The target was a plasmid stabilization protein from unclassified Opitutaceae, possibly a single domain of it.

Target sequence: MPPGYDFSLSSKAIRSLLGASTRWRRMTMDAIEQLAGNPFAEADLKESSSEGRTYPVVVRENIIITYWVDHGARIVHVMLIEFVKD

Starting nanobody, numbered sequentially along the chain: QVQLQESGGGLVQPGGSLRLSCAASGFTGDFLIMGWFRQAPGKEREFVAASLRIRGRTNYADSVKGRFTISTDNAKNTVYLQMNSLNSGDTAVYYCAALTRYTGRLTGPESYAYWGQGTQVTVSS

Predicted starting complex, target first:
Amino acid sequence: MPPGYDFSLSSKAIRSLLGASTRWRRMTMDAIEQLAGNPFAEADLKESSSEGRTYPVVVRENIIITYWVDHGARIVHVMLIEFVKD
Amino acid sequence: QVQLQESGGGLVQPGGSLRLSCAASGFTGDFLIMGWFRQAPGKEREFVAASLRIRGRTNYADSVKGRFTISTDNAKNTVYLQMNSLNSGDTAVYYCAALTRYTGRLTGPESYAYWGQGTQVTVSS
């Protein structure tokens, strides 16, 4: 299997992580690393922007990650991280 | 106890449209994901569409993309399926499904803890 991609975090994603508990931060970083390690996997869901672009969305437990894959740069760009209460 | 109840099924001509609804009762929490599966006679239950409850983030089976639209009413724990351009391959019992915690594949029926009784959709000329 080819090696995985790097990842990046938007300012919004960083703020979400800084506001999260240690447990949630750890779980989220694990999920991001899994995304970067498997950049061709299908996402769980998609979100359409008002501009017509479609962003993949993955759900891990109650963590929601919106991202896109830059195959040219070999980077997974994490745009949003959201935490959903049970 | 928690119940999901589908409605809106029926008989329709090819090219026609139907709108399915699924309402939850007996549940005081929030579902994370609600969705639709279908089962034709002699076949396994197959994924149709799912939506994350809080935002219009969706997944559709390839066979229904562009023809079906899933939506939710979060205040009522209700999910809808607008079905357009129906053809005979869409004939099936449609089941509403829901989960409160994601533990597996969104498209796998084993990931969903709550199920409705089903509503029949029949597409015939």
């Amino acid at each position: 299997m080819p090696p995985g991609y790097d990842f990046s975090l938007s300012s919004k994603a960083i703020r979400s992580l800084l506001g999260a508990s240690t447990r949630w931060r750890r779980m989220t970083m694990d999920a991001i690393e899994q995304l970067a390690g498997n950049p061709f996997a299908e996402a769980d869901l998609k979100e359409s922007s008002s501009e017509g672009r479609t962003y993949p969305v993955v759900v891990r437990e109650n963590i929601i990650i919106t991202y896109w894959v830059d195959h040219g740069a070999r980077i997974v760009h994490v745009m949003l991280i959201e935490f959903v209460k049970d | 106890q928690v119940q999901l109840q589908e409605s809106g099924g029926g008989l329709v001509q090819p090219g026609g449209s139907l709108r399915l609804s699924c309402a939850a009762s007996g549940f005081t929490g929030d579902f994370l994901i609600m969705g639709w599966f279908r089962q034709a006679p002699g076949k396994e239950r197959e994924f149709v569409a799912a939506s994350l409850r809080i935002r219009g983030r969706t997944n559709y089976a390839d066979s229904v993309k562009g023809r079906f639209t899933i939506s939710t009413d979060n205040a009522k724990n209700t999910v809808y399926l607008q079905m357009n351009s129906l053809n005979s391959g869409d004939t099936a019992v449609y089941y509403c499904a829901a989960l409160t915690r994601y533990t597996g594949r969104l498209t796998g029926p084993e990931s969903y803890a709550y199920w409705g009784q089903g509503t029949q959709v029949t597409v015939s000329s």

All structures and outcomes described here came from computational prediction, and none was measured at the bench.

The first design carried L52→F in the nanobody's CDR2, a replacement predicted to be damaging. The leucine had rested against target L45 and I64, hydrophobic side chains presented by β-strands. With phenylalanine, no reliable binding arrangement emerged. The ring is also hydrophobic, but it is larger and more rigid, and may not have fitted the same space.

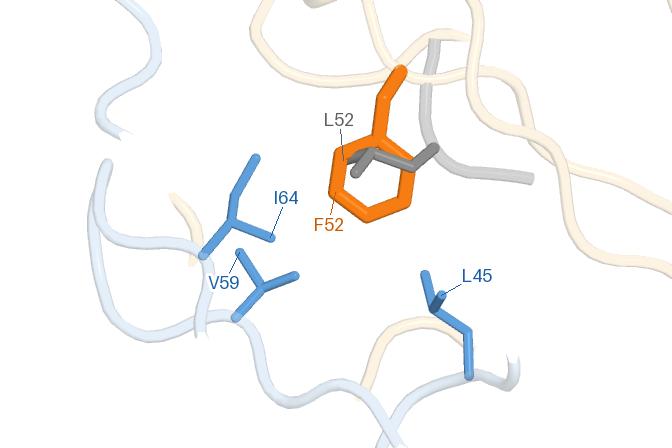
L52→F near target L45, V59 and I64, with the old side chain in gray, the new one in orange and target residues in blue. Dashes in these pictures mark polar contacts in a single prediction; only those that persist from model to model count as bonds in the text.

In CDR3, L106→Y was expected to reduce affinity. L106 had also leaned on target L45, and the tyrosine design could not be placed on the target with confidence. A broad ring with a polar tip was perhaps a poor substitute for a compact aliphatic contact.

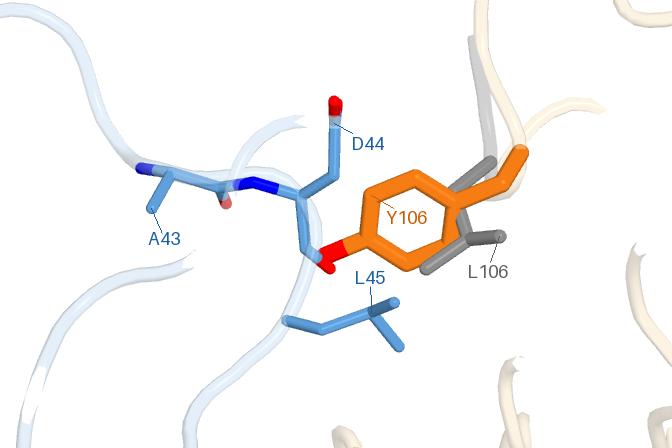
L106→Y laid onto the earlier design's pose, beside target A43, D44 and L45.

With L106→K at the same position, predicted binding was weaker than for the parent sequence. The leucine's contact with target L45 gave way to an uncertain docking. Lysine has a hydrocarbon stem, but its charged end is costly to shield from water, which could have made it a poor partner for a leucine.

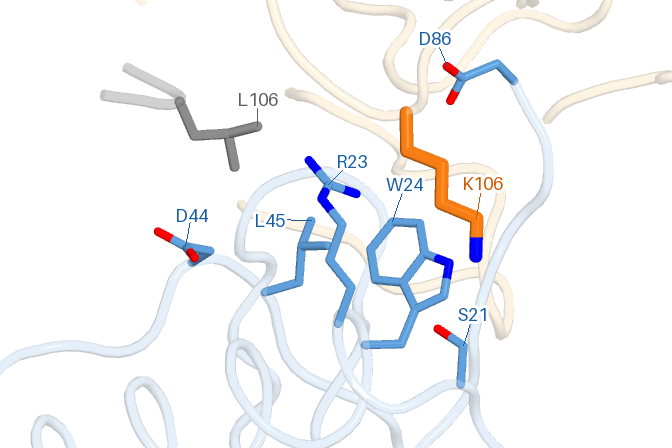
L106→K laid onto the earlier design's pose, with target residues including D44, L45 and D86.

The CDR2 replacement L52→I was predicted to be damaging. Where leucine had met target L45 and I64, its isomer yielded no dependable complex. Isoleucine has the same volume but branches closer to the backbone, so shape appeared to matter here as well as hydrophobicity.

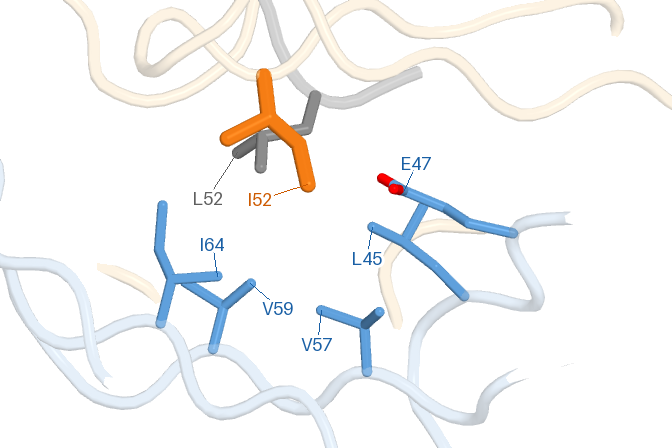
L52→I among target L45, E47, V57, V59 and I64.

Next came R101→V in CDR3, which was predicted to be tolerated, ranking about level with the parent sequence. The arginine had formed salt bridges with E61 and D86 in the target's loops, whereas valine made no lasting contact. Those charge pairs seemed to add little, as is common when water competes for them. The replacement was not carried forward.

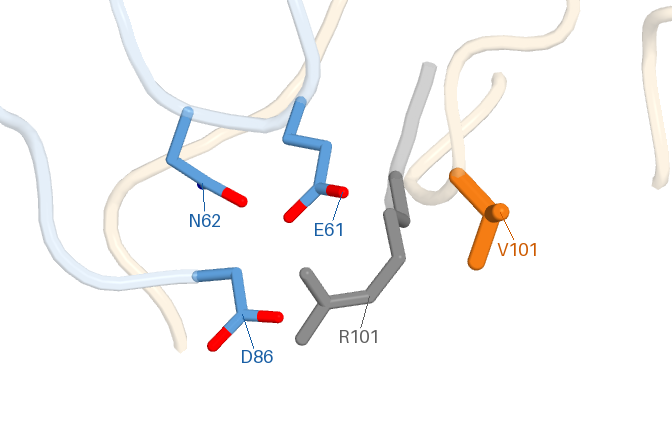
R101→V near target E61, N62 and D86.

At the neighboring CDR3 position, Y102→I left predicted binding essentially unchanged. Tyrosine had hydrogen-bonded to target D44 and lain against both D44 and V59. Isoleucine kept only the V59 contact, while the nanobody's N59 came to rest against D44. The ring and hydroxyl thus looked dispensable, but with no gain the parent sequence stayed as it was.

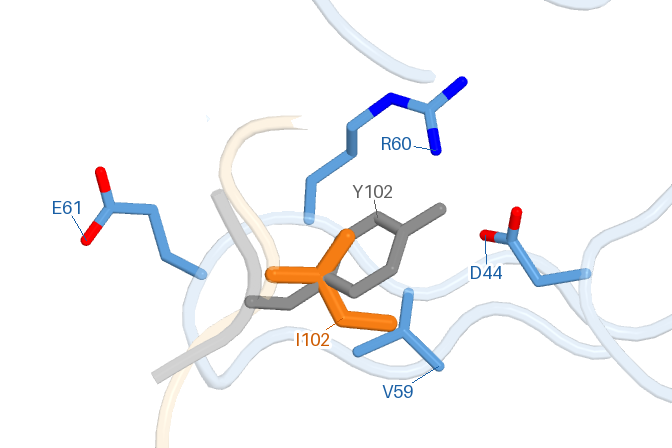
Y102→I with target D44, V59, R60 and E61.

R55→L, in CDR2, was expected to reduce affinity. This arginine had formed salt bridges with E47 and E82, acidic residues on the target's strands, and the leucine design had no well-defined position on the target. A shorter, neutral side chain cannot make such pairs, suggesting that the interface depended on this charge.

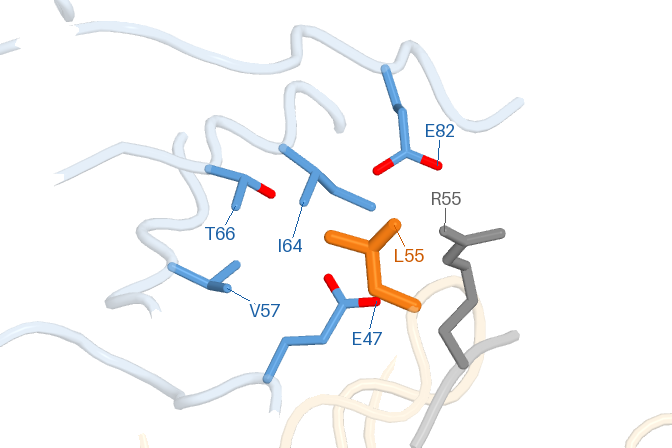
R55→L laid onto the earlier design's pose, near target E47, V57, I64, T66 and E82.

The design with T58→S in CDR2 was predicted to bind about as well as the parent sequence. Threonine and serine both formed a main-chain hydrogen bond with the backbone of target K46. That bond does not involve the side chain, which probably explains why losing a methyl group mattered so little. Threonine was retained.

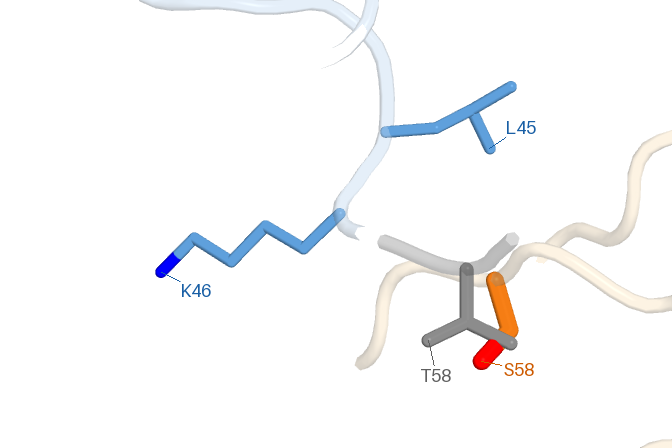
T58→S beside target L45 and K46.

Predicted binding was weaker after R101→D in CDR3. The arginine's salt bridges to target E61 and D86 could no longer form, and the modelled complex became uncertain. Since neutral valine had been tolerated, the likelier cause was repulsion between the new carboxylate and these acidic loops.

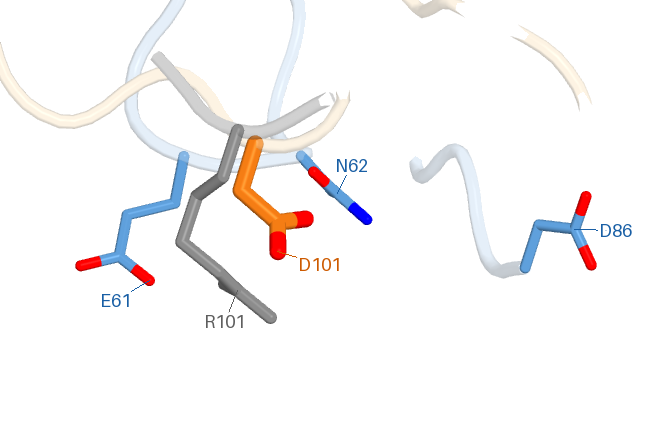
R101→D near target E61, N62 and D86.

In CDR1, L32→A was predicted to be damaging. The leucine had covered target V59 and V84, and with alanine the nanobody found no convincing fit. A lone methyl group presumably could not reach far enough to bury these valines.

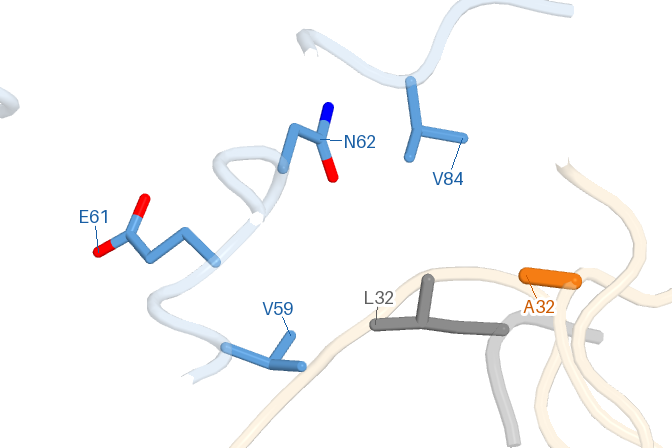
L32→A with target V59, E61, N62 and V84.

The CDR2 replacement R57→S was expected to enhance affinity greatly. The arginine had stretched across target L45, E47 and V57 and formed salt bridges with E47 and E82. Serine instead hydrogen-bonded to E47 and kept a contact with V57, while the nanobody's R55 gained a hydrogen bond to target T66. R55 and R57 had been sharing the same glutamates, so removing one may have relieved crowding and like-charge repulsion and let the other settle. This design became the parent sequence.

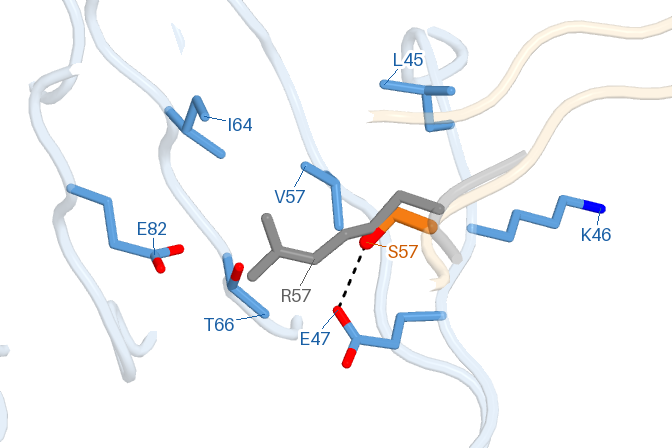
R57→S among target residues including L45, E47, V57, T66 and E82.

When L52→F was introduced into this new parent sequence, predicted binding was far weaker. Leucine had still been seated against target L45 and I64, and phenylalanine again left the docking unresolved. Shrinking the nearby residue 57 had apparently not made the site any more hospitable to a ring.

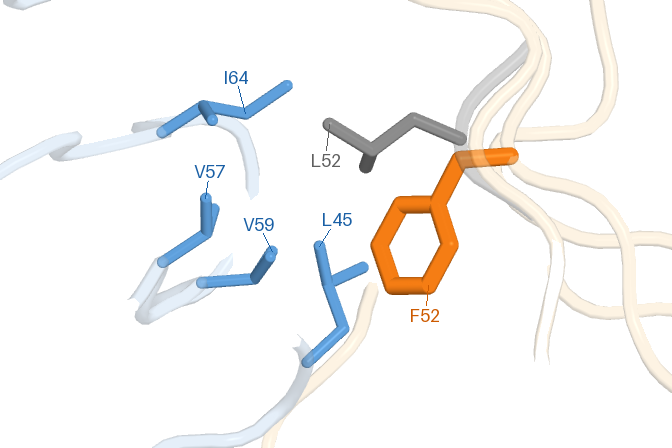
L52→F near target L45, V57, V59 and I64.

N59→Y, in the nanobody's CDR2, was expected to reduce affinity. The asparagine had hydrogen-bonded to the backbone of target D44 and made contact with L45. Tyrosine only grazed these residues despite its greater size. A short amide seemed better suited to reaching the backbone of this strand.

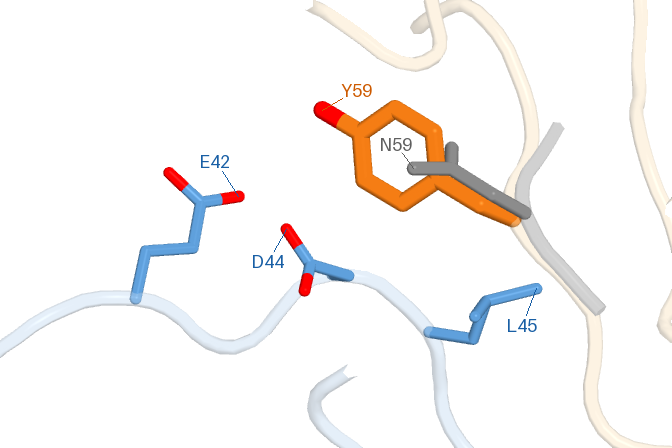
N59→Y beside target E42, D44 and L45.

The replacement R55→A in CDR2 was predicted to be severely damaging. In this parent sequence, the arginine lay along target E47, paired with E47 and E82, and hydrogen-bonded to T66. Alanine can supply neither that reach nor that polar chemistry, and no trustworthy complex was obtained. With position 57 now a serine, there was also no neighboring arginine to meet the glutamates.

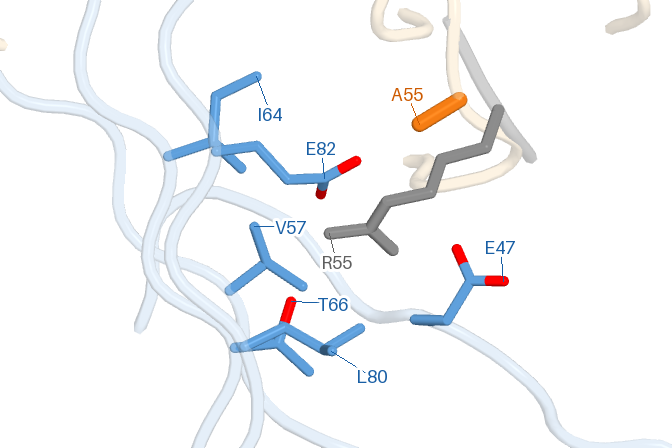
R55→A with target residues including E47, T66 and E82.

In CDR3, Y102→N was predicted to be advantageous. The tyrosine had hydrogen-bonded to target D44, touched D44 and V59, and formed a main-chain hydrogen bond with E61. Asparagine gave up D44, kept the V59 contact and the E61 bond, and added a hydrogen bond to the backbone of V59. Elsewhere, the nanobody's L106 reached target D44, and S57 exchanged its contact with target V57 for one with L45. The new backbone bond plausibly contributed to the gain, though these adjustments may have helped too. The design, now carrying R57→S and Y102→N, became the parent sequence.

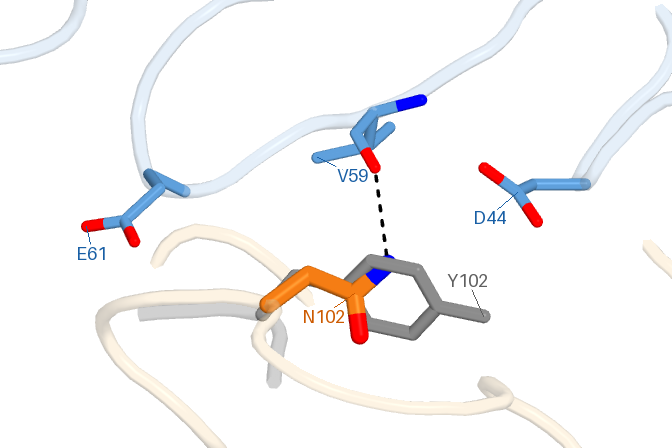
Y102→N near target D44, V59 and E61.

For L52→M in CDR2, predicted binding was weaker. Methionine touched target L45 and I64 just as leucine had, so the contacts did not explain the difference. Its more flexible chain may have cost more to hold in place.

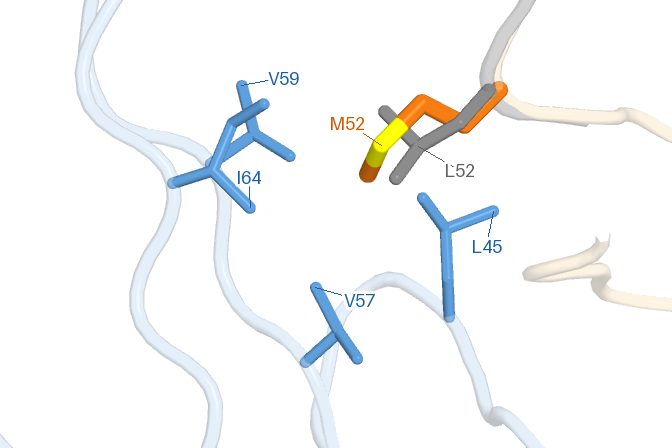
L52→M among target L45, V57, V59 and I64.

R55→A, applied to the updated parent sequence, was expected to reduce affinity. The arginine's salt bridges with target E47 and E82 and its hydrogen bond to T66 disappeared, and alanine formed no persistent contact of its own. The nanobody's L32 also lost touch with target I64, hinting that R55 helped to seat CDR1 as well as its own loop.

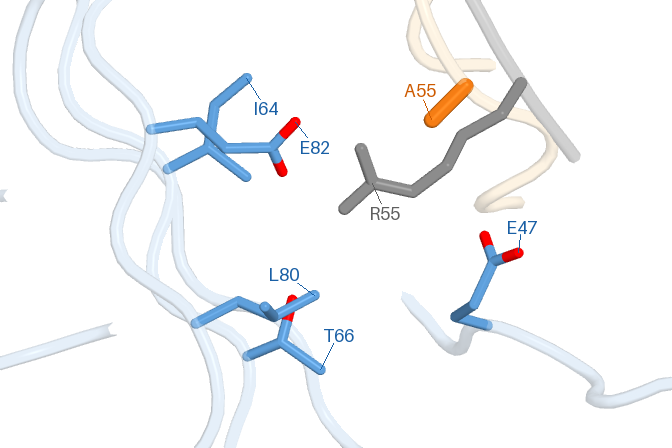
R55→A with target E47, I64, T66, L80 and E82.

The CDR3 replacement L106→I was predicted to be tolerated, with no clear change in binding. Isoleucine lay against target D44 and L45 as leucine had, and the nanobody's I54 picked up a contact with target I64. Alongside the earlier tyrosine and lysine designs, this suggested a preference for a medium-sized aliphatic side chain, with some freedom in its branching. Leucine remained in the parent sequence.

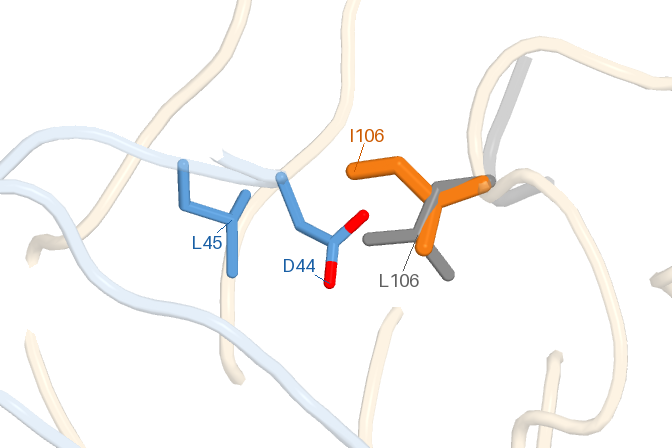
L106→I beside target D44 and L45.

N102→H, also in CDR3, was predicted to be damaging. Histidine preserved the contact with target V59 and the main-chain bond with E61, but lacked asparagine's hydrogen bond to the V59 backbone. Although its ring can form hydrogen bonds, it probably could not reproduce the amide's geometry.

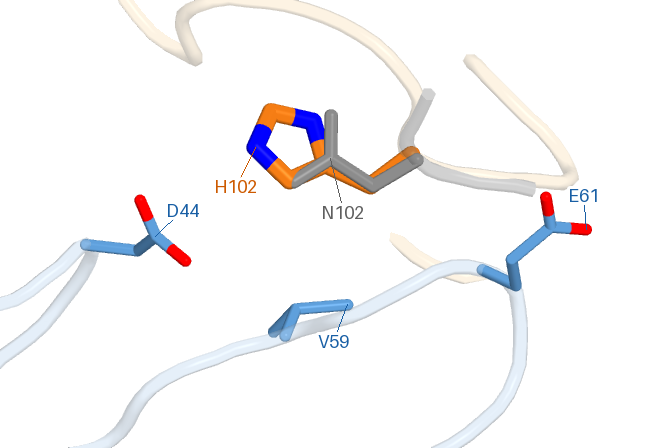
N102→H near target D44, V59 and E61.

The best design overall differed from the starting nanobody by R57→S and Y102→N. Its predicted binding was far stronger than at the start, although confidence in the modelled interface was only moderate.

Final sequence: QVQLQESGGGLVQPGGSLRLSCAASGFTGDFLIMGWFRQAPGKEREFVAASLRIRGSTNYADSVKGRFTISTDNAKNTVYLQMNSLNSGDTAVYYCAALTRNTGRLTGPESYAYWGQGTQVTVSS

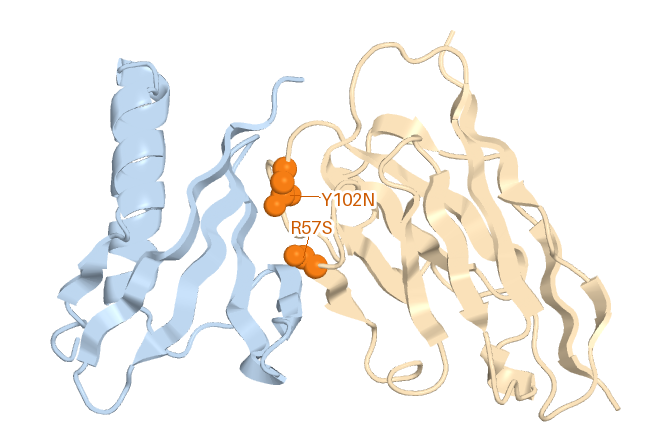
The whole final complex, with the target in pale blue, the nanobody in pale orange and the side chains of S57 and N102 as orange spheres.

Taken together, the predictions favored a binder that covered the target's hydrophobic strand surface with well-fitted aliphatic side chains. Nanobody L32 lay over target V59, I64 and V84, and alanine was a poor substitute. L52 met target L45 and I64, where leucine was preferred to phenylalanine, isoleucine and methionine. Position 106, against target D44 and L45, accepted leucine or isoleucine, while tyrosine and lysine were disfavored.

At the target's E47 and E82, the predictions favored keeping the nanobody's R55, with a small hydrogen-bonding serine at 57 in place of another arginine. They also favored short amides that could reach the target's backbone, with nanobody N59 bonding to D44 and N102 to V59. Tyrosine fared worse at both positions, as did histidine at 102. The nanobody's position 58 bonded to target K46 through its main chain and took threonine or serine, and position 101 could give up its positive charge. The changes to avoid, by these predictions, were removing R55, reshaping L52, trimming L32 and placing an acidic side chain at 101, opposite the target's E61 and D86.